# Interface edits in a minibinder against bis(5'-nucleosyl)-tetraphosphatase

The target was the symmetrical bis(5'-nucleosyl)-tetraphosphatase from Bacillota.

Target sequence: MGEIAVLNKDIANHLKASMSGKRYDHTLGVAGTAKKLAEIHGADHDKAETAALLHDAARDFNHEYILQMCQKYNITADEVEKAVPDLLHAKIGACMAGDIYGIKDSEVLDAIRFHTTGRKNMSILEKIIFIADMIEPGRDFPGVEDLRELAFKNLDKAVITGLDSTLRYVIERGLLIHTDSIEARNHLLGC

Starting binder sequence: MVPELSKTARKVLDRIYDSDYGYLLGIYYSSGYSELTEEQRKELTEERDKVIESMKKDFREKR

Here is the predicted structure of the unmutated complex.
Amino acid sequence: MGEIAVLNKDIANHLKASMSGKRYDHTLGVAGTAKKLAEIHGADHDKAETAALLHDAARDFNHEYILQMCQKYNITADEVEKAVPDLLHAKIGACMAGDIYGIKDSEVLDAIRFHTTGRKNMSILEKIIFIADMIEPGRDFPGVEDLRELAFKNLDKAVITGLDSTLRYVIERGLLIHTDSIEARNHLLGC
Amino acid sequence: MVPELSKTARKVLDRIYDSDYGYLLGIYYSSGYSELTEEQRKELTEERDKVIESMKKDFREKR
């Protein structure tokens, strides 16, 4: 068993203790999906598992604790993140991965850090975690089966479709858009 | 060994997760904590922080 596989087993055991049952099941679903996507698209499946296991490590904290963690990790919230603090879970999760587990691999850390919004010029691993979060087996929204099929066939097109779904959702509800999602979409389309 | 969250804490977090059910509501936004009192939020946060610190200690002791 490789060193990363042993690390991932230890991480999963910790998350089982620290998450709700439903959050943990979601996290395992993302990890399994990310591994399969990595295999199909030629990415490191152990790194995909690590990023997936840790992507929601900082999820479900209240606003006061989010601010404390930002101070601890010297994270500066941008204007959208100040208004939508839940977005900071991805940045905090990446810091926790480094702080708790000594992870220094920038590909793994960036896949955690940008998994919610995407960003311009995503790595293959960033794309994998972004889409795995949307299509893990527990997801049940109209069109999810088509998106699952697309993700295994054409990763970039699946990510564009996922970004479209997110952007459509926030626009329809009059909610704030993080511009990283716009830049991710434009980049995937040629800009 | 890392101590587990209490059954009460897990039930609260599962209700928060359920309030975000549906991929679109859970991606950018969470509303679950707004339903808790300040005391409930504080207690939950303290318990989770303790577990997280235990994870760090446990990992470092194994290296």

All structures were modelled rather than measured, and every effect on binding is a prediction drawn from those models.

## The helical contacts and the connecting loop

The R10K/R48H variant showed greatly reduced predicted binding relative to the starting design, which remained the incumbent. Binder R10, in helix 1, had hydrogen-bonded to the backbone of target K16, A17 and M19. Binder R48, in helix 2, had bonded to the backbone of target R59 and D60 while resting against D60 and F61. Neither replacement reproduces arginine's branched array of donors, but the variant could not be placed reliably on the target, and neither edit could be singled out.

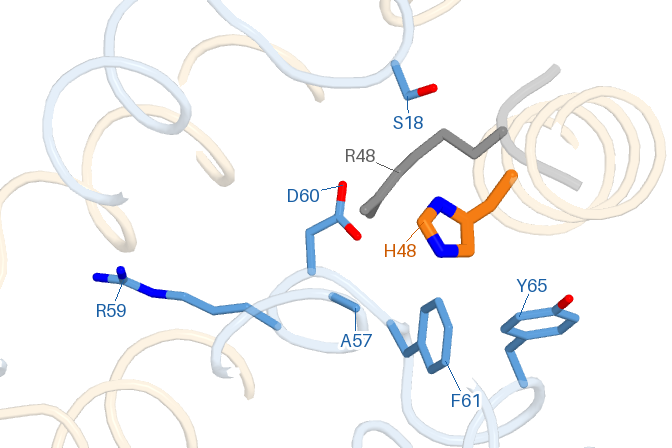
R48H near target R59, D60, F61 and Y65, with the old side chain in gray, the new one in orange and target residues in blue. Each close-up shows one of several predicted models, with close polar atoms joined by dashes; the text goes by what most predictions agree on, which may be fewer bonds.

The computed outcome of L13M with Y33R was a strongly destabilized complex. In helix 1, L13 had lain against target S20, while loop residue Y33 had covered target D60, F61 and N62 and hydrogen-bonded to the D60 backbone. Exchanging that ring for a flexible cation may have removed a useful packing surface, although no dependable binding geometry emerged to confirm this.

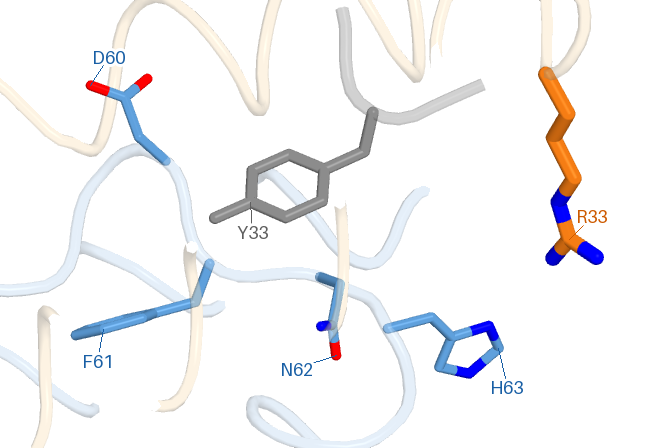
Y33R, overlaid on the incumbent's pose, beside target D60, F61, N62 and H63.

For L25V with I52Y, the predicted verdict was a loss. Loop residue 25 moved from target Y169 to M134, and residue 52, in helix 2, kept target M96 but traded F61 for I100. Neighbouring binder residues also shifted: Y23 left target F141 for Y169, L24 reached F141, and Y21 bonded to the backbone of target G138. The new contacts apparently did not compensate for the original hydrophobic fit, and the incumbent stood.

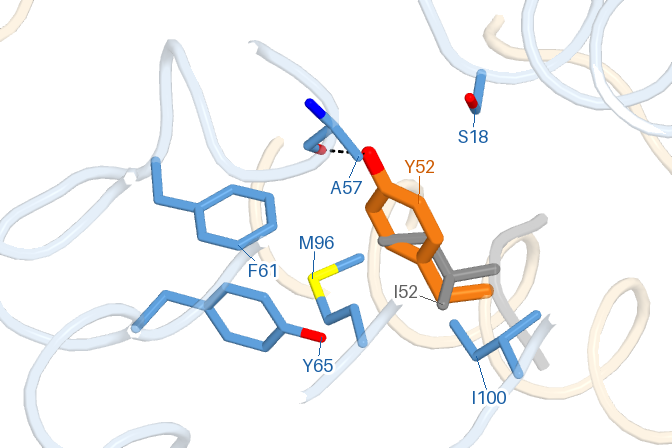
I52Y among target F61, Y65, M96 and I100.

The Y28E/K56P variant showed far weaker predicted binding. Binder Y28 had nestled among target L87, T116, T117, T166 and V170 and hydrogen-bonded to S181, a setting where a carboxylate would probably be costly to bury. Binder K56 had touched target I100 and formed a salt bridge with D99, albeit near the like-charged K72. Proline cannot make that bridge and could distort helix 2. Either edit might explain the result, as the variant's placement was unresolved.

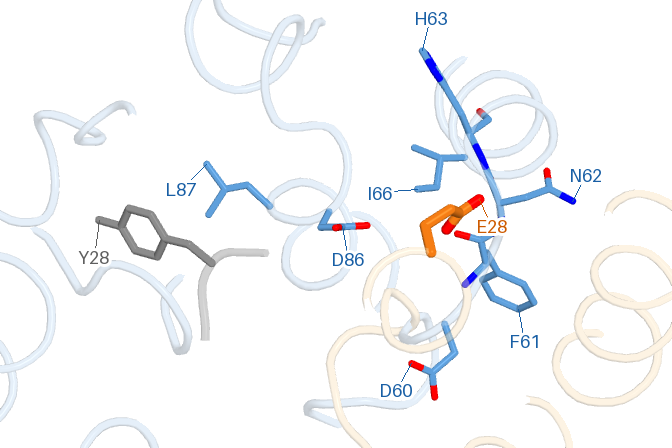
Y28E, superimposed on the incumbent's pose, with target D60, F61, D86 and L87.

Combining I16E with R41H was predicted to destabilize the complex severely. I16, in helix 1, had only grazed target D60, and R41, in helix 2, had made similarly marginal contact with target N62. Glutamate might have been repelled by D60 or disturbed the binder's own packing, but the variant had no trustworthy pose, and such slight contacts did not explain so large a loss.

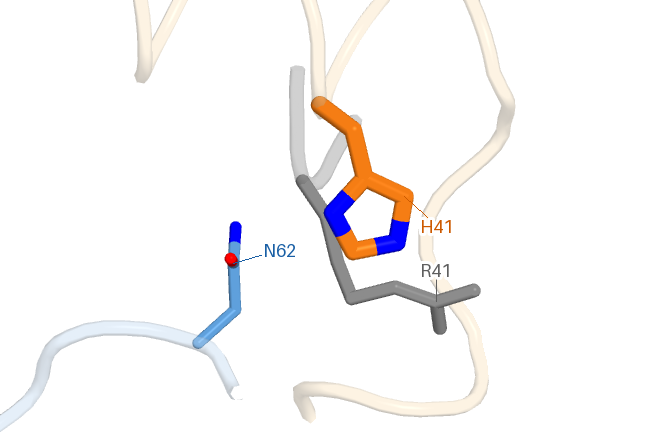
R41H, laid onto the incumbent's pose, next to target N62.

The verdict on E4R with F59V was a large predicted loss. Near the binder's amino terminus, E4 had leaned on target A17, while F59, late in helix 2, had met target L7 and Y101. Valine may have been too short to span that hydrophobic patch. The charge reversal at position 4 could also have contributed, and the model was too uncertain to distinguish them.

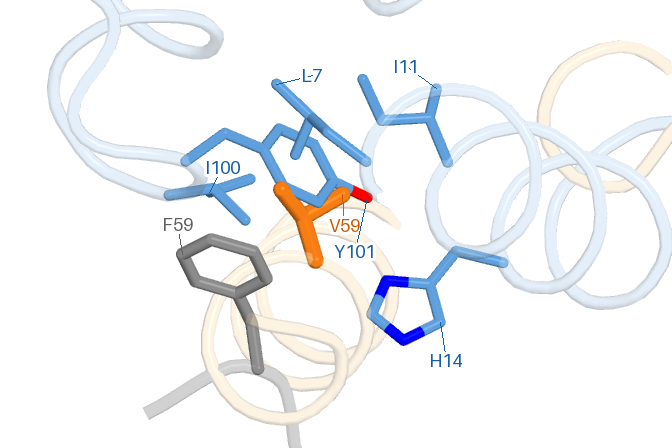
F59V, overlaid on the incumbent's pose, with target L7, I11, H14 and Y101.

The L24W/R48S variant showed sharply reduced binding in the prediction. Loop residue L24 had fitted against target S165 and Y169, where an indole may have been too bulky. Serine at binder position 48 would offer little of arginine's reach toward target R59, D60 and F61. Both explanations remained inferences, since no well-defined complex was obtained.

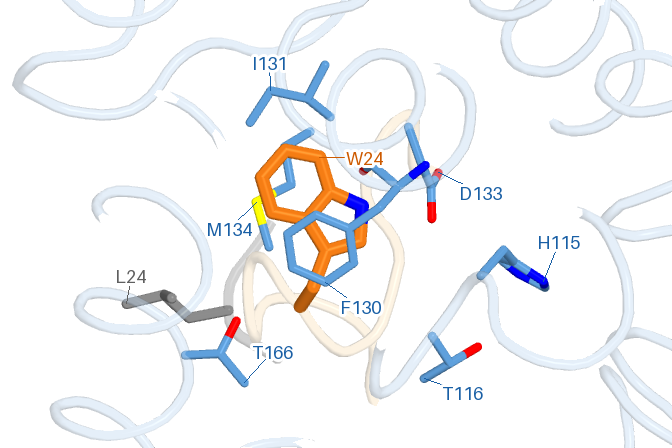
L24W, superimposed on the incumbent's pose, among target T116, F130, M134 and T166.

The modelled outcome of L13K with I52P was a much less stable complex. Lysine introduced a charge where binder L13 had contacted target S20. Proline replaced the isoleucine lying against target F61 and M96 and removed a backbone hydrogen-bond donor within helix 2. A distorted helix was a plausible cause, though the binder's position was too doubtful to tell.

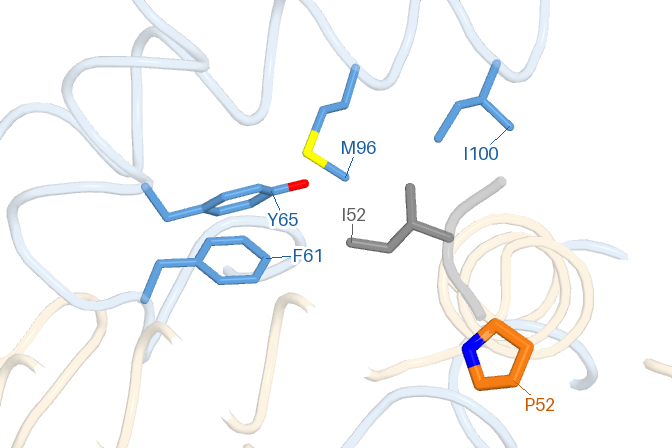
I52P, laid onto the incumbent's pose, facing target F61, Y65, M96 and I100.

## The surfaces around target F61, H14 and D86

E4Q with Y33L was judged a heavy predicted loss. Glutamine preserved the size of the binder residue beside target A17 but removed its charge. Leucine kept position 33 hydrophobic, yet lacked the flat ring and hydroxyl that tyrosine had presented to target D60, F61 and N62. The variant found no convincing orientation, which suggested, without isolating Y33L, that hydrophobicity alone might not suffice there.

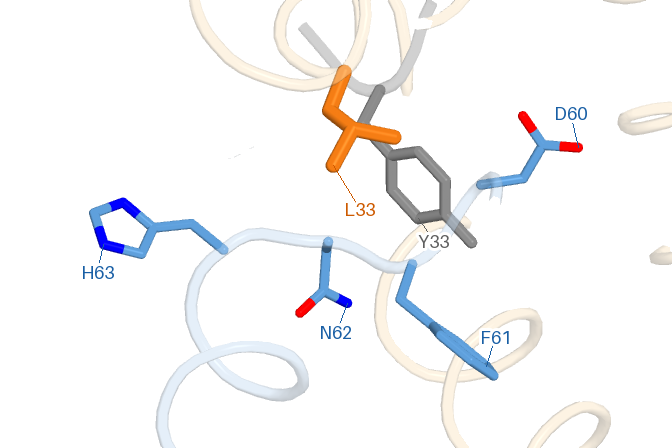
Y33L, overlaid on the incumbent's pose, beside target D60, F61, N62 and H63.

The Y33K/M55L variant showed much poorer predicted binding. Lysine removed the aromatic surface facing target F61, while leucine replaced the flexible helix 2 methionine that had touched target H14. The new contacts could not be assigned reliably. Every replacement of Y33 had now accompanied a large loss, which pointed to the tyrosine, although each had come with another edit.

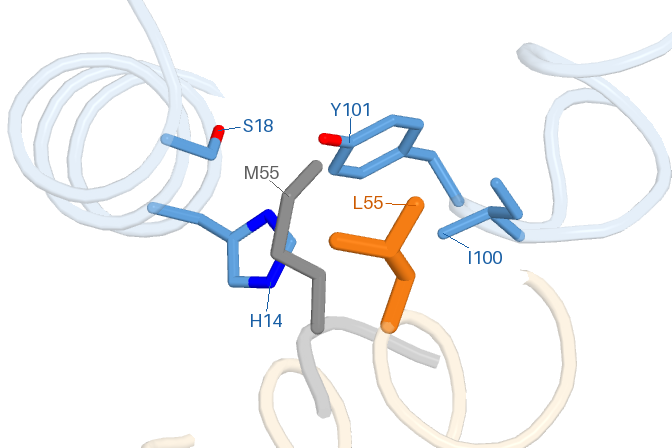
M55L near target H14, S18, I100 and Y101.

Together, Y17I and I52L were computed to destabilize the complex greatly. Y17, in helix 1, had lain across target K22, R23 and H26, whose side chains can interact favorably with an aromatic face that isoleucine lacks. I52L changed only the branching of the side chain against target F61 and M96, though even that can matter in a close fit. No credible pose resulted, and the starting design remained the incumbent.

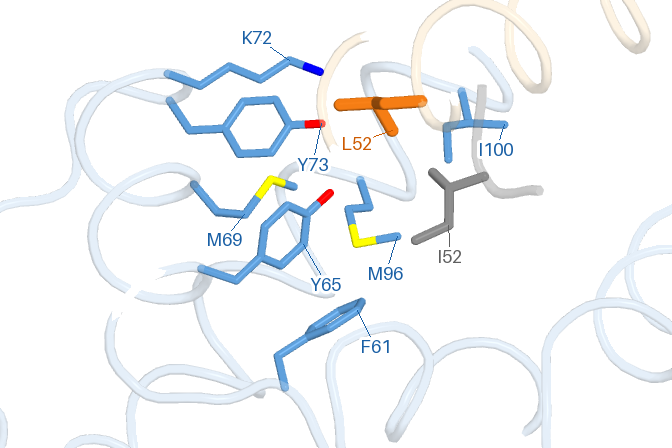
I52L, superimposed on the incumbent's pose, with target F61, Y65, M69 and M96.

For Y29S with D49A, the predicted verdict was a gain, and this variant became the incumbent. Loop residue Y29 had contacted target V84 and L175 and bonded to the L176 backbone, whereas serine hydrogen-bonded to target R59 and D86. In helix 2, A49 still touched target Y65 but lost the aspartate's hydrogen bond to it.

Binder Y28 took over V84 and L175 while leaving target T166, and binder Y33 gained a bond to the backbone of target N62. Binder R10 and L24 lost contacts with target A17 and S165, respectively. A small polar residue may have let the loop settle differently, or alanine may have steadied the helix, but the effects were not separated.

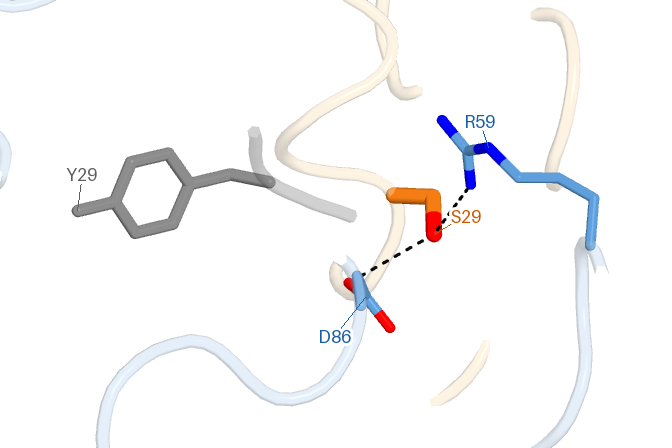
Y29S beside target R59 and D86, with the earlier binder laid onto the new pose.

The I27G/R48H variant showed improved predicted binding and became the incumbent, carrying Y29S and D49A forward. Binder I27 had by then rested against target L87, and glycine replaced this contact with a hydrogen bond between the two backbones, perhaps by allowing a closer approach. H48 gave up arginine's backbone bonds but lay against target D60, F61 and Y65, a partly aromatic patch suited to a ring. Binder Y28 shifted from target V84 and L175 toward L87 and T117, and L13 gained packing with target D60 as Y33 lost it.

R48H had earlier accompanied a large loss alongside R10K. Histidine was therefore acceptable in at least this setting, which cast suspicion on R10K, although the backgrounds differed.

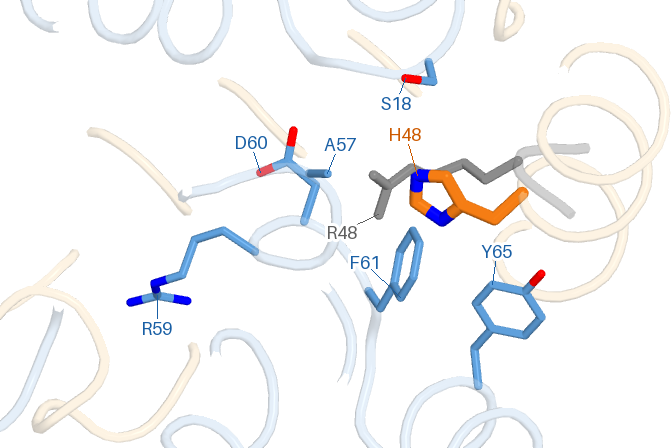
R48H among target R59, D60, F61 and Y65.

## The loop against target Y169

The predicted outcome of L25F with D58F was a strongly destabilized complex, and neither edit was kept. Binder F25 retained target Y169 and added S165 and T166, while F58, in helix 2, replaced a hydrogen bond to target H14 with simple packing. Binder M55 and F59 gained contacts nearby. However, G26 lost its backbone bond to target R59, Y28 left target T117, and K56 no longer lay against target D99. Added hydrophobic contact thus did not ensure a better design, possibly because the polar interaction with H14 mattered more.

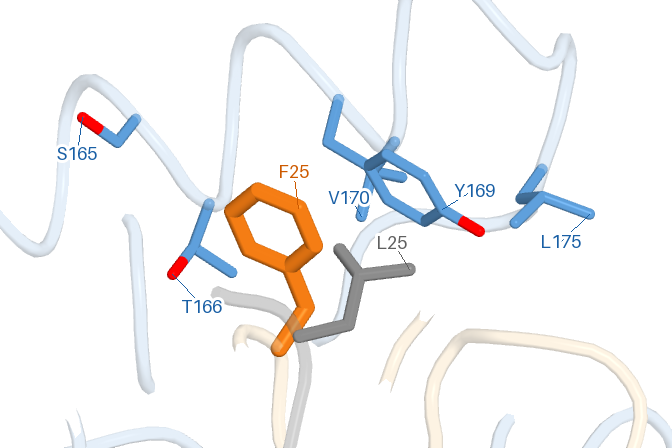
L25F against target S165, T166, Y169 and V170.

For Y21E with L25F, the predicted verdict was roughly neutral, and the incumbent was retained. Binder Y21 had bonded through its backbone to target Y169, whereas glutamate formed a salt bridge with target R173. F25 made the same contacts as in the preceding variant, Y28 again left target T117, and the G26 backbone switched from target R59 to T116. The comparison implicated D58F in the preceding loss, unless the new salt bridge had offset a cost of L25F.

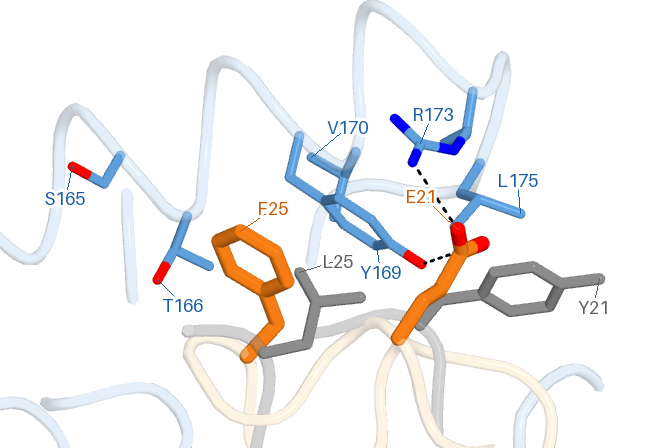
L25F and Y21E with target S165, T166, Y169 and R173.

## The interface as a whole

The best design carried I27G, Y29S, R48H and D49A. It was predicted to bind far better than the starting design, and its interface was modelled with confidence.

Final binder sequence: MVPELSKTARKVLDRIYDSDYGYLLGGYSSSGYSELTEEQRKELTEEHAKVIESMKKDFREKR

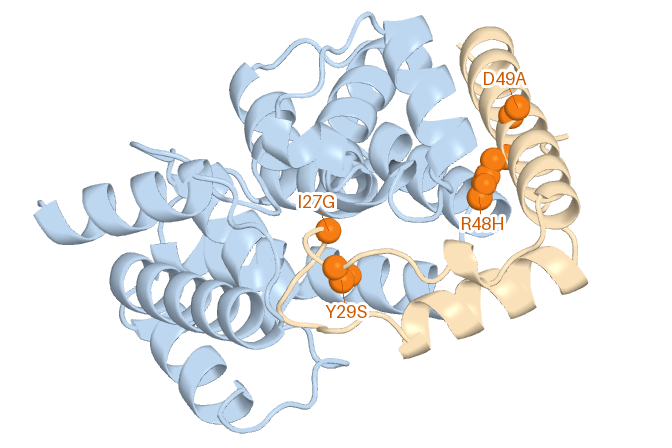
The whole final complex, with the target in pale blue, the binder in pale orange and side chains that differ from the start as orange spheres.

The predictions favored a binder that engaged the target with both helices and the loop between them, although paired edits left each individual preference an inference. In helix 1, the favored arrangement had an arginine at position 10 bonding to the target backbone, a leucine at 13 against target S20, acidic residues at 14 and 18 around target K22, and an aromatic ring at 17 across target K22, R23 and H26.

In the loop, the models favored hydrophobic side chains at positions 23 to 25 against target M134, F141 and Y169, a tyrosine at 28 reaching target S181, and another at 33 beside target F61 and N62. Small residues suited positions 27 and 29. Glycine bonded to the backbone of target L87, whereas the serine's contacts did not persist in the best design.

Along helix 2, the favored set comprised histidine at 48, alanine at 49 and isoleucine at 52 on the target surface formed by F61, Y65 and M96. Beyond these, lysine at 56 paired with target D99, aspartate at 58 bonded to target H14, and phenylalanine at 59 met target L7 and Y101. The predictions argued against prolines in this helix, charges at positions 13, 16 or 28, removal of the rings at 17, 28, 33 or 59, and a bulky hydrophobic residue at 58.